The binder covers a face of the target made of strands, their adjoining loops and one side of a helix, where acidic and basic side chains lie among hydrophobic patches. The target is a HicB-like antitoxin domain-containing protein from Chloroflexota, and the binder is an antibody Fv. Every structure and binding effect here is computed, not measured.

Target: MNPKHYSMLIQWDPRDNIYVVTIPELAGCRTHGDTYEEAIKNALEVIELWIEDAQKAGEPIPQPTFAA

Starting design: VH: QVQLVQSGGEVKKPGASVKVSCKASGYTFKHVAISWVRQAPGQGLEWMGWINVESGDTNYEQKFQGRVTMTTDTSTGTAYMELRSLTSDDTAVYYCARSLGFATPRYVDLNFDVWGQGTTVTVSS VL: DIQLTQSPDSLAVSLGERATINCKSSQSLYHENLNDNYLAWYQQKPGQPPKLLIYWGSNRYSGVPDRFSGSGSGTDFTLTISSLQAEDVAVYYCQQSYSSLLTFGGGTKVDIK

The predicted pose of the binder on its target:
């Protein structure tokens, strides 16, 4: 699985002054960063970890979706 | 399998300390927060604190401030919780739990998707 | 500190019937910028660690059966088991992570009537 094929919803969070990234195809997959670029880098790493966890648990890995 | 494997049960006397280990296996010890949660016999879950495994930042529940120290060893993928000045009220099962994502002083969003098997600590005279 | 109050403390439900568990927060768990509630539900069977069922108020965690659903927003949340099965006998906990000081509800024991 290529982590760059998954969707990222990047939002500025003024409560905490960070960029929050949610990966909608992956259950509970969310991270953050101090900059837009750092948040994206962190998201790619968290996607890899999420996929590894699912593979080792023998659980299905959601396919990337093309937004409707 | 992604697992958190904890050290074995311990029997301690009042006034002693206990250090429980929690070793991650099957994943990179990165971009996670480890929380420690305990459960006294017949009681509910009590959150003790979290540690950010990369930064070493911690946040402890006020009840444990000054008695607890949470640390990590990133080279072995192991988290530790040390509880000092034990009393019989500290008799409990101690769990480590992780969340994908992580906590920092500025952001917390912890849903504990992986739990250790638990470590029973018994404090008796 | 954010207090979570669960009700009832225990409940007995006939096999195949609906079980409803409530969790009330002392303050809102709604993150209006992300449009999510920072509330999770866990199942714990005797001698086992808890297992995550629901995250962000209403999202079912991977591998959790469809009969489990979370609802509610702000301060009032509900876990529903639409058709209770024998393996659902457990204690259920809510948990918030809206605050950096995480808290759990007191638990709700579910038994078969």
């Amino acid at each position: 699985m290529n982590p760059k094929h998954y969707s990222m919803l990047i939002q500025w969070d003024p409560r905490d002054n960070i960029y929050v990234v949610t990966i909608p195809e992956l259950a509970g997959c969310r991270t953050h960063g101090d900059t837009y670029e750092e948040a994206i880098k962190n998201a790619l790493e968290v996607i890899e970890l999420w996929i590894e966890d699912a593979q080792k648990a023998g659980e299905p890995i959601p396919q990337p979706t093309f937004a409707a | 399998q992604v697992q958190l494997v904890q050290s074995g049960g311990e029997v301690k006397k009042p006034g002693a300390s206990v250090k429980v280990s929690c070793k991650a296996s099957g994943y990179t010890f990165k971009h996670v927060a480890i929380s420690w949660v305990r459960q006294a016999p017949g009681q509910g879950l009590e959150w003790m604190g979290w540690i950010n495994v990369e930064s070493g930042d911690t946040n402890y529940e006020q009840k444990f401030q000054g008695r607890v120290t949470m640390t990590t060893d990133t080279s072995t993928g192991t988290a530790y919780m040390e509880l000092r000045s034990l009393t019989s009220d500290d008799t409990a099962v101690y769990y480590c739990a992780r969340s994908l994502g992580f906590a920092t002083p500025r952001y917390v969003d912890l849903n504990f998707d992986v739990w250790g098997q638990g470590t029973t600590v018994t404090v008796s005279s | 500190d954010i207090q979570l109050t669960q009700s009832p403390d225990s409940l007995a439900v006939s096999l195949g019937e609906r079980a409803t568990i409530n969790c009330k927060s002392s303050q809102s768990l709604y993150h209006e910028n992300l449009n999510d509630n920072y509330l999770a539900w866990y199942q714990q069977k005797p001698g086992q660690p808890p297992k995550l069922l629901i995250y962000w108020g209403s999202n079912r965690y991977s591998g959790v059966p469809d009969r489990f659903s979370g609802s509610g927003s702000g301060t009032d949340f509900t876990l529903t088991i639409s058709s209770l099965q024998a393996e659902d006998v457990a204690v259920y906990y809510c948990q918030q992570s809206y605050s950096s000081l995480l808290t759990f509800g007191g638990g709700t024991k579910v038994d078969i009537k």

Numbering runs sequentially along each chain, not by an antibody scheme. Binder residues are marked VH or VL, and unmarked residues are the target's. At the start, CDR-H1 lies against the helix near E45, CDR-H3 reaches from D53 across to I18 and H32, and the VL loops cover Q11, D13, G28 and R30.

## Trial 1: VH D113N + VL N33H + VL Y38E

VH D113 has no steady contact, VL N33 rests against P14 with a backbone hydrogen bond to Q11, and VL Y38 grazes R15 and R30. Of the starting design and this variant, the better predicted binder is the variant, which becomes the working design.

VL H33 keeps the same contacts, VH N113 makes no steady one, and VL E38 grazes R30. An acid near that arginine may help, though no mutation is tested alone.

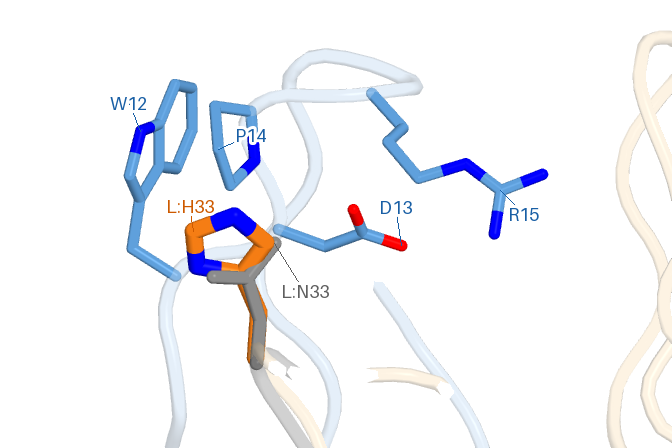
VL N33H beside target D13 and P14, with the old side chain gray, the new one orange and target residues blue. Only one of the repeated predictions is pictured each time, with dashes for its possible hydrogen bonds; only those that persist from model to model count as bonds in the text.

## Trial 2: VH R98H + VL E38K

VH R98 forms a salt bridge with D53, and VL E38 lies at the edge of R30. The computation gives weaker binding, so the working design stands.

VH H98, shorter and mostly neutral, loses the bridge, while VL K38 puts a positive charge close to R30. Either could explain the decline.

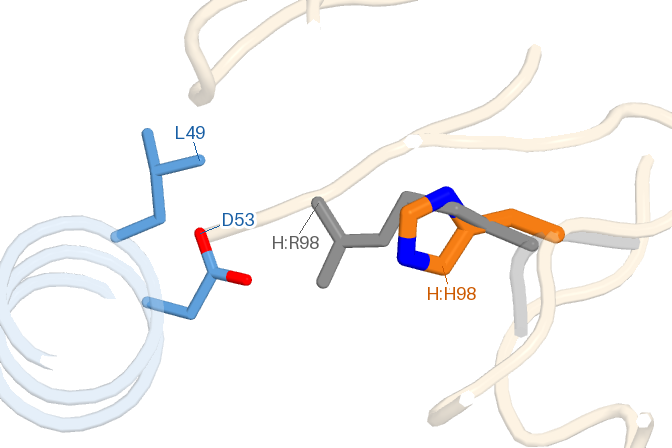
VH R98H with target L49 and D53.

## Trial 3: VH G101I + VH R106S

In CDR-H3, VH G101 brushes R30, while VH R106 pairs with D16 and hydrogen-bonds to the R15 backbone. Predicted affinity is about maintained, and neither mutation is kept.

VH I101 still only brushes R30. VH S106 hydrogen-bonds to D16, which may compensate for the lost salt bridge.

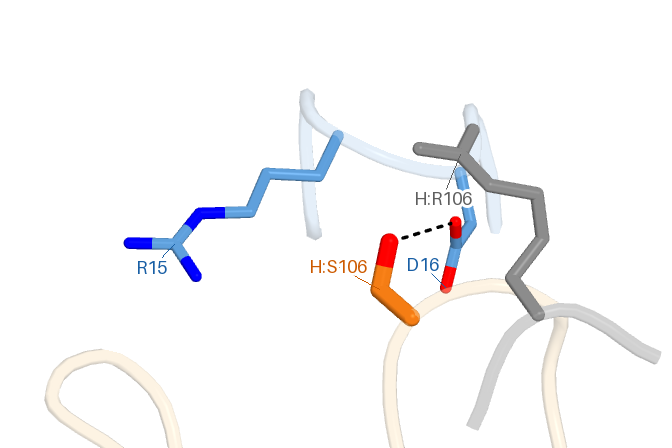
VH R106S with target R15 and D16.

## Trial 4: VL H31D + VL H33R + VL L34F

In CDR-L1, VL H31 hydrogen-bonds to D13, VL H33 meets Q11 and P14, and VL L34 lies against Q11, V20 and R30. Once these mutations are in, affinity is expected to be far lower, and they are dropped.

The variant cannot be placed reliably, so its contacts are unknown. An aspartate might repel D13, and a phenylalanine might crowd the strand surface.

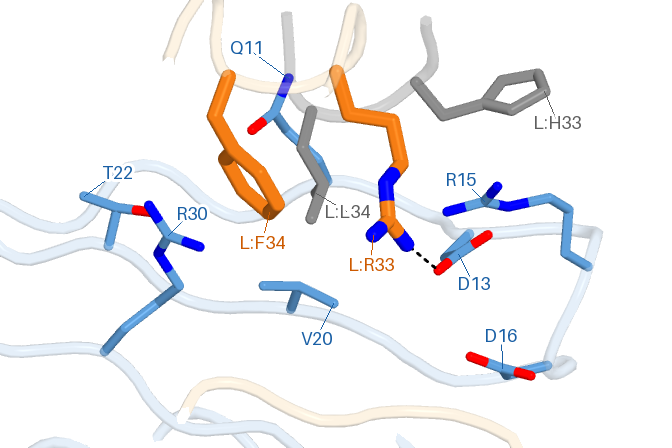
VL H33R + VL L34F near target Q11, D13, V20 and R30.

## Trial 5: VH L100I + VH N111I

VH L100 rests on G28, and VH N111 has no steady partner. Carrying both mutations, the binder forms a stronger modelled interaction and becomes the working design.

VH I100 covers C29 as well as G28, and VH I111 just reaches G28. Glycine leaves the loop backbone exposed, and branched nonpolar side chains may cover it well. Elsewhere, VH T28 gains a backbone hydrogen bond to E52.

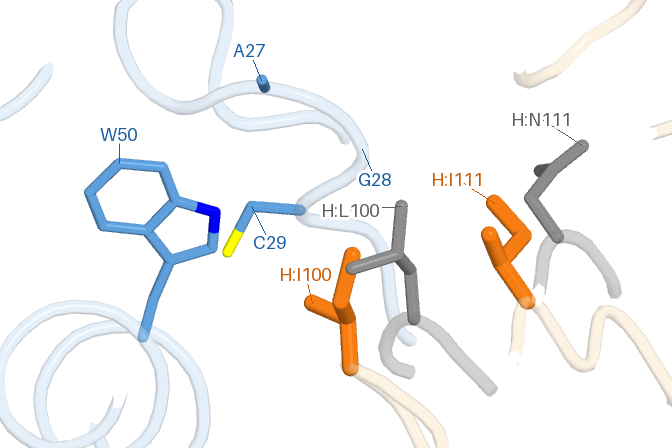
VH L100I + VH N111I with target G28, C29 and W50.

## Trial 6: VH T28Y + VH V114F + VL W56V

VH T28 contacts L49 and E52, VH V114 grazes D53, and VL W56 spreads over T22, G28 and R30. The working design is by far the better predicted binder and stays.

VH F114 now leans on D53, but VH Y28 has no steady contact and VL V56 only skims R30. Valine cannot replace the broad face of an indole ring, a plausible cost alongside the lost helix contacts.

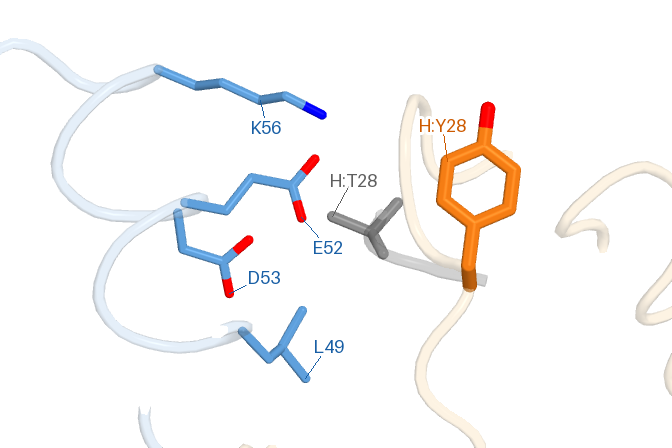
VH T28Y with target L49, E52, D53 and K56.

## Trial 7: VH F102P + VH D109L

VH F102 lies against H32 and N42, and VH D109 forms a salt bridge with R30. Computed binding is tighter, and both mutations are carried forward.

VH P102 retains the H32 contact, while VH L109 lightly touches D13, R15 and V20. Nearby, VH T104 and VH P105 gain contacts with D16. Proline may stiffen the loop, and leucine removes an acid from the neighborhood of D13. A salt bridge can evidently be given up within a favorable combination.

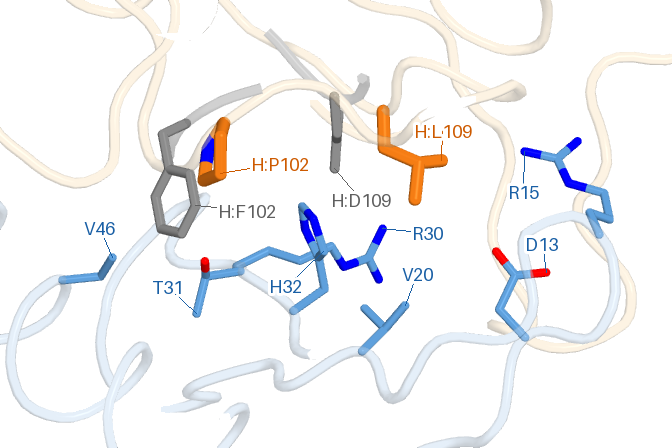
VH F102P + VH D109L with target D13, V20, R30 and H32.

## Trial 8: VH G101S + VL Y30F + VL D36T

VH G101 grazes R30, T31 and V46, VL Y30 has no steady contact, and VL D36 pairs with R30. Predicted affinity holds roughly level, and the working design is retained.

VH S101 sits against T31 and hydrogen-bonds to the R30 backbone. VL T36 gives up the salt bridge, and VL F30 adds no contact. Gain and loss may cancel.

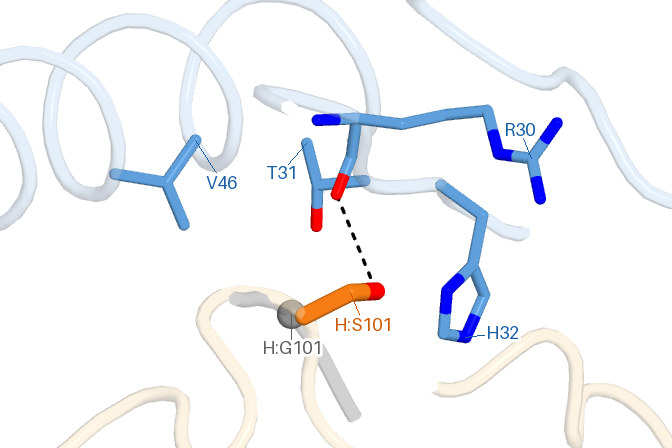
VH G101S with target R30, T31, H32 and V46.

## Trial 9: VH P102K + VH A103V

VH P102 rests against H32, which VH A103 also brushes. With this pair in the sequence, expected affinity is lower, so it is set aside.

VH K102 hydrogen-bonds to N42, but neither new residue holds H32, and VH I100 loses C29. The extra hydrogen bond may not repay a more flexible loop.

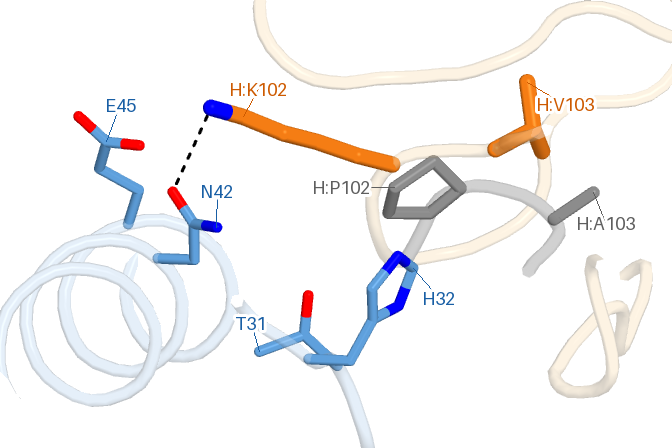
VH P102K + VH A103V with target H32, N42 and E45.

## Trial 10: VH G101A + VH L109F + VL R60Y

VH G101 lies near R30, T31 and V46, VH L109 near D13, R15 and V20, and VL R60 near A27, all in light contact. The variant's modelled interaction is weaker than that of the working design, which remains.

VH A101 and VL Y60 make only glancing contacts. VH F109 presses on V20 and R30, but VH T104 loses D16, I18 and H32. The larger ring may displace the loop tip.

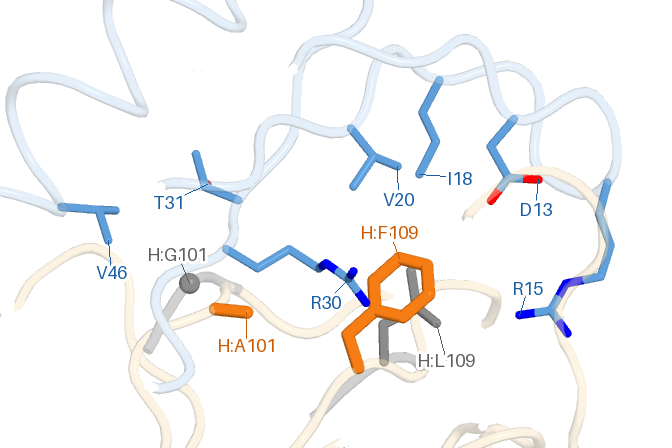
VH L109F + VH G101A with target V20, R30 and T31.

## Trial 11: VH G101S + VH V108T + VL D36T

VH G101 skims R30, T31 and V46, VH V108 has no steady contact, and VL D36 bridges to R30. Of the two designs, the variant is the better predicted binder and becomes the working design.

VH S101 hydrogen-bonds to T31, and VL T36 to R30, so small hydroxyl side chains appear to suit this strand. Yet trial 8 shares both mutations without a gain. It has VL Y30F instead of VH V108T, and neither position steadily touches the target, so direct contacts there do not explain the difference.

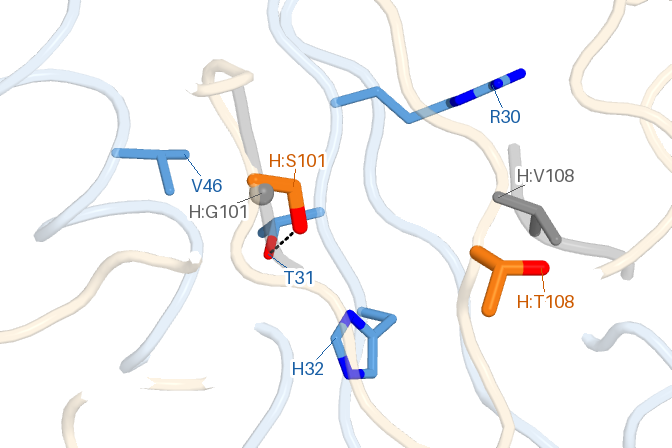
VH G101S + VH V108T with target R30, T31 and H32.

## Trial 12: VH I100D + VL L34F + VL Y98F

VH I100 covers G28, C29 and W50, VL L34 meets Q11 and V20, and VL Y98 makes a backbone hydrogen bond with R15. Computed binding is far weaker, and the mutations are discarded.

No dependable pose emerges. Burying aspartate against a nonpolar patch is probably costly, but VL L34F, shared with trial 4, is also suspect.

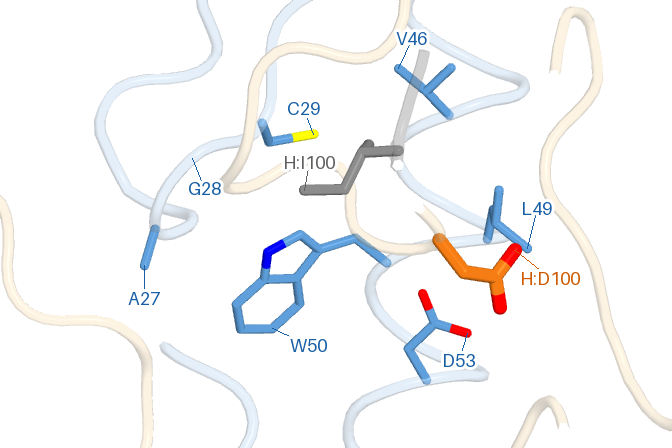
VH I100D with target G28, C29 and W50.

## Trial 13: VH R98N + VH Y107S

VH R98 lies along L49 and pairs with D53. VH Y107 contacts I18, T31 and H32 and hydrogen-bonds to R30. Predicted affinity worsens, leaving the working design in place.

Neither shorter side chain keeps a steady contact, and the binder shifts on the target. As in trial 2, losing the D53 bridge accompanies a decline, though the missing aromatic ring may matter as much.

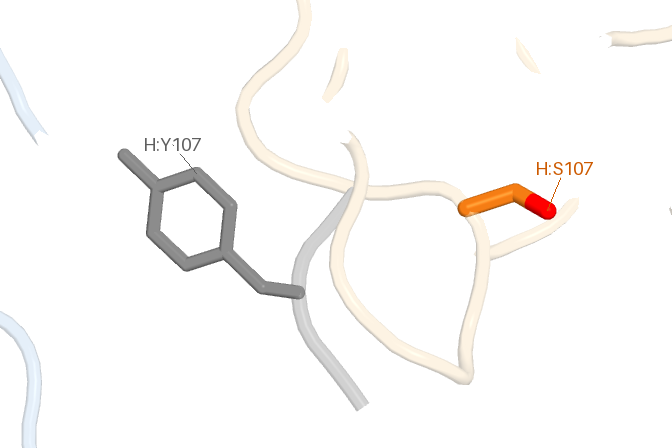
VH Y107S, with no target residue close enough to be drawn.

## Trial 14: VH S99A + VL L34F

VH S99 has no steady contact, and VL L34 sits against Q11 and V20. With both changed, affinity is expected to be far lower, and neither is adopted.

The modelled placement is unreliable, as in every variant carrying VL L34F. Because its companion here is a small change, the phenylalanine is the likelier cause, perhaps being too bulky beside V20.

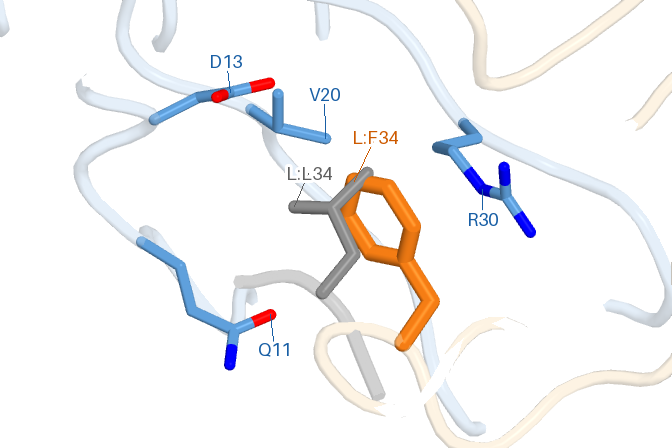
VL L34F with target Q11, D13, V20 and R30.

## Trial 15: VL H31N + VL T36F

VL H31 hydrogen-bonds to D13 and rests against R15, while VL T36 hydrogen-bonds to R30. The variant's predicted interaction is far weaker, so the working design stands.

VL N31 keeps the D13 bond but loses R15, and VL F36 lies against R30 without a hydrogen bond. This site may prefer a small polar partner, although the contacts hardly explain so large a drop.

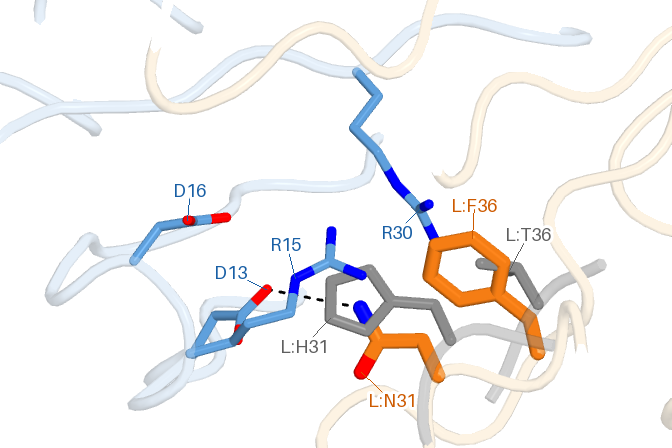
VL H31N + VL T36F with target D13, R15 and R30.

## What the target wants

The best design comes from trial 11. It is predicted to bind far better than the start, with a confidently modelled interface.

Final design: VH: QVQLVQSGGEVKKPGASVKVSCKASGYTFKHVAISWVRQAPGQGLEWMGWINVESGDTNYEQKFQGRVTMTTDTSTGTAYMELRSLTSDDTAVYYCARSISPATPRYTLLIFNVWGQGTTVTVSS VL: DIQLTQSPDSLAVSLGERATINCKSSQSLYHEHLNTNELAWYQQKPGQPPKLLIYWGSNRYSGVPDRFSGSGSGTDFTLTISSLQAEDVAVYYCQQSYSSLLTFGGGTKVDIK

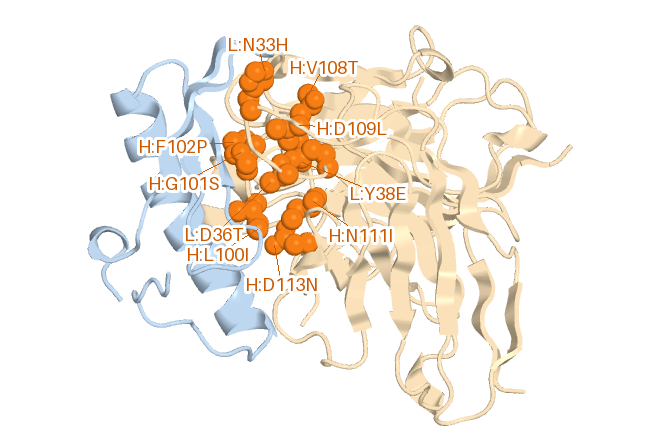
The final complex, with the target pale blue, the binder pale orange and side chains that differ from the start as orange spheres.

The predictions favor surrounding R30 with complementary partners: a salt bridge from VL E38, hydrogen bonds from VL T36 and VH Y107, and nonpolar cover from VL W56 and VH L109. On the helix, D53 takes a long cation, VH R98, and a hydrogen bond from VH N113. The G28, C29 and W50 patch suits the branched aliphatic VH I100, and T31 suits the small hydroxyl of VH S101. VH P102 may steady the loop, while VL H31 and VL L34 hold the region of Q11, D13 and V20.

The predictions argue most consistently against phenylalanine at VL 34. They also disfavor combinations with phenylalanine at VL 36 or VH 109, a positive charge at VL 38, an acid at VH 100, or shorter replacements for VH R98, VH Y107 and VL W56. Since the mutations are always tested in groups, each single-position preference remains an inference.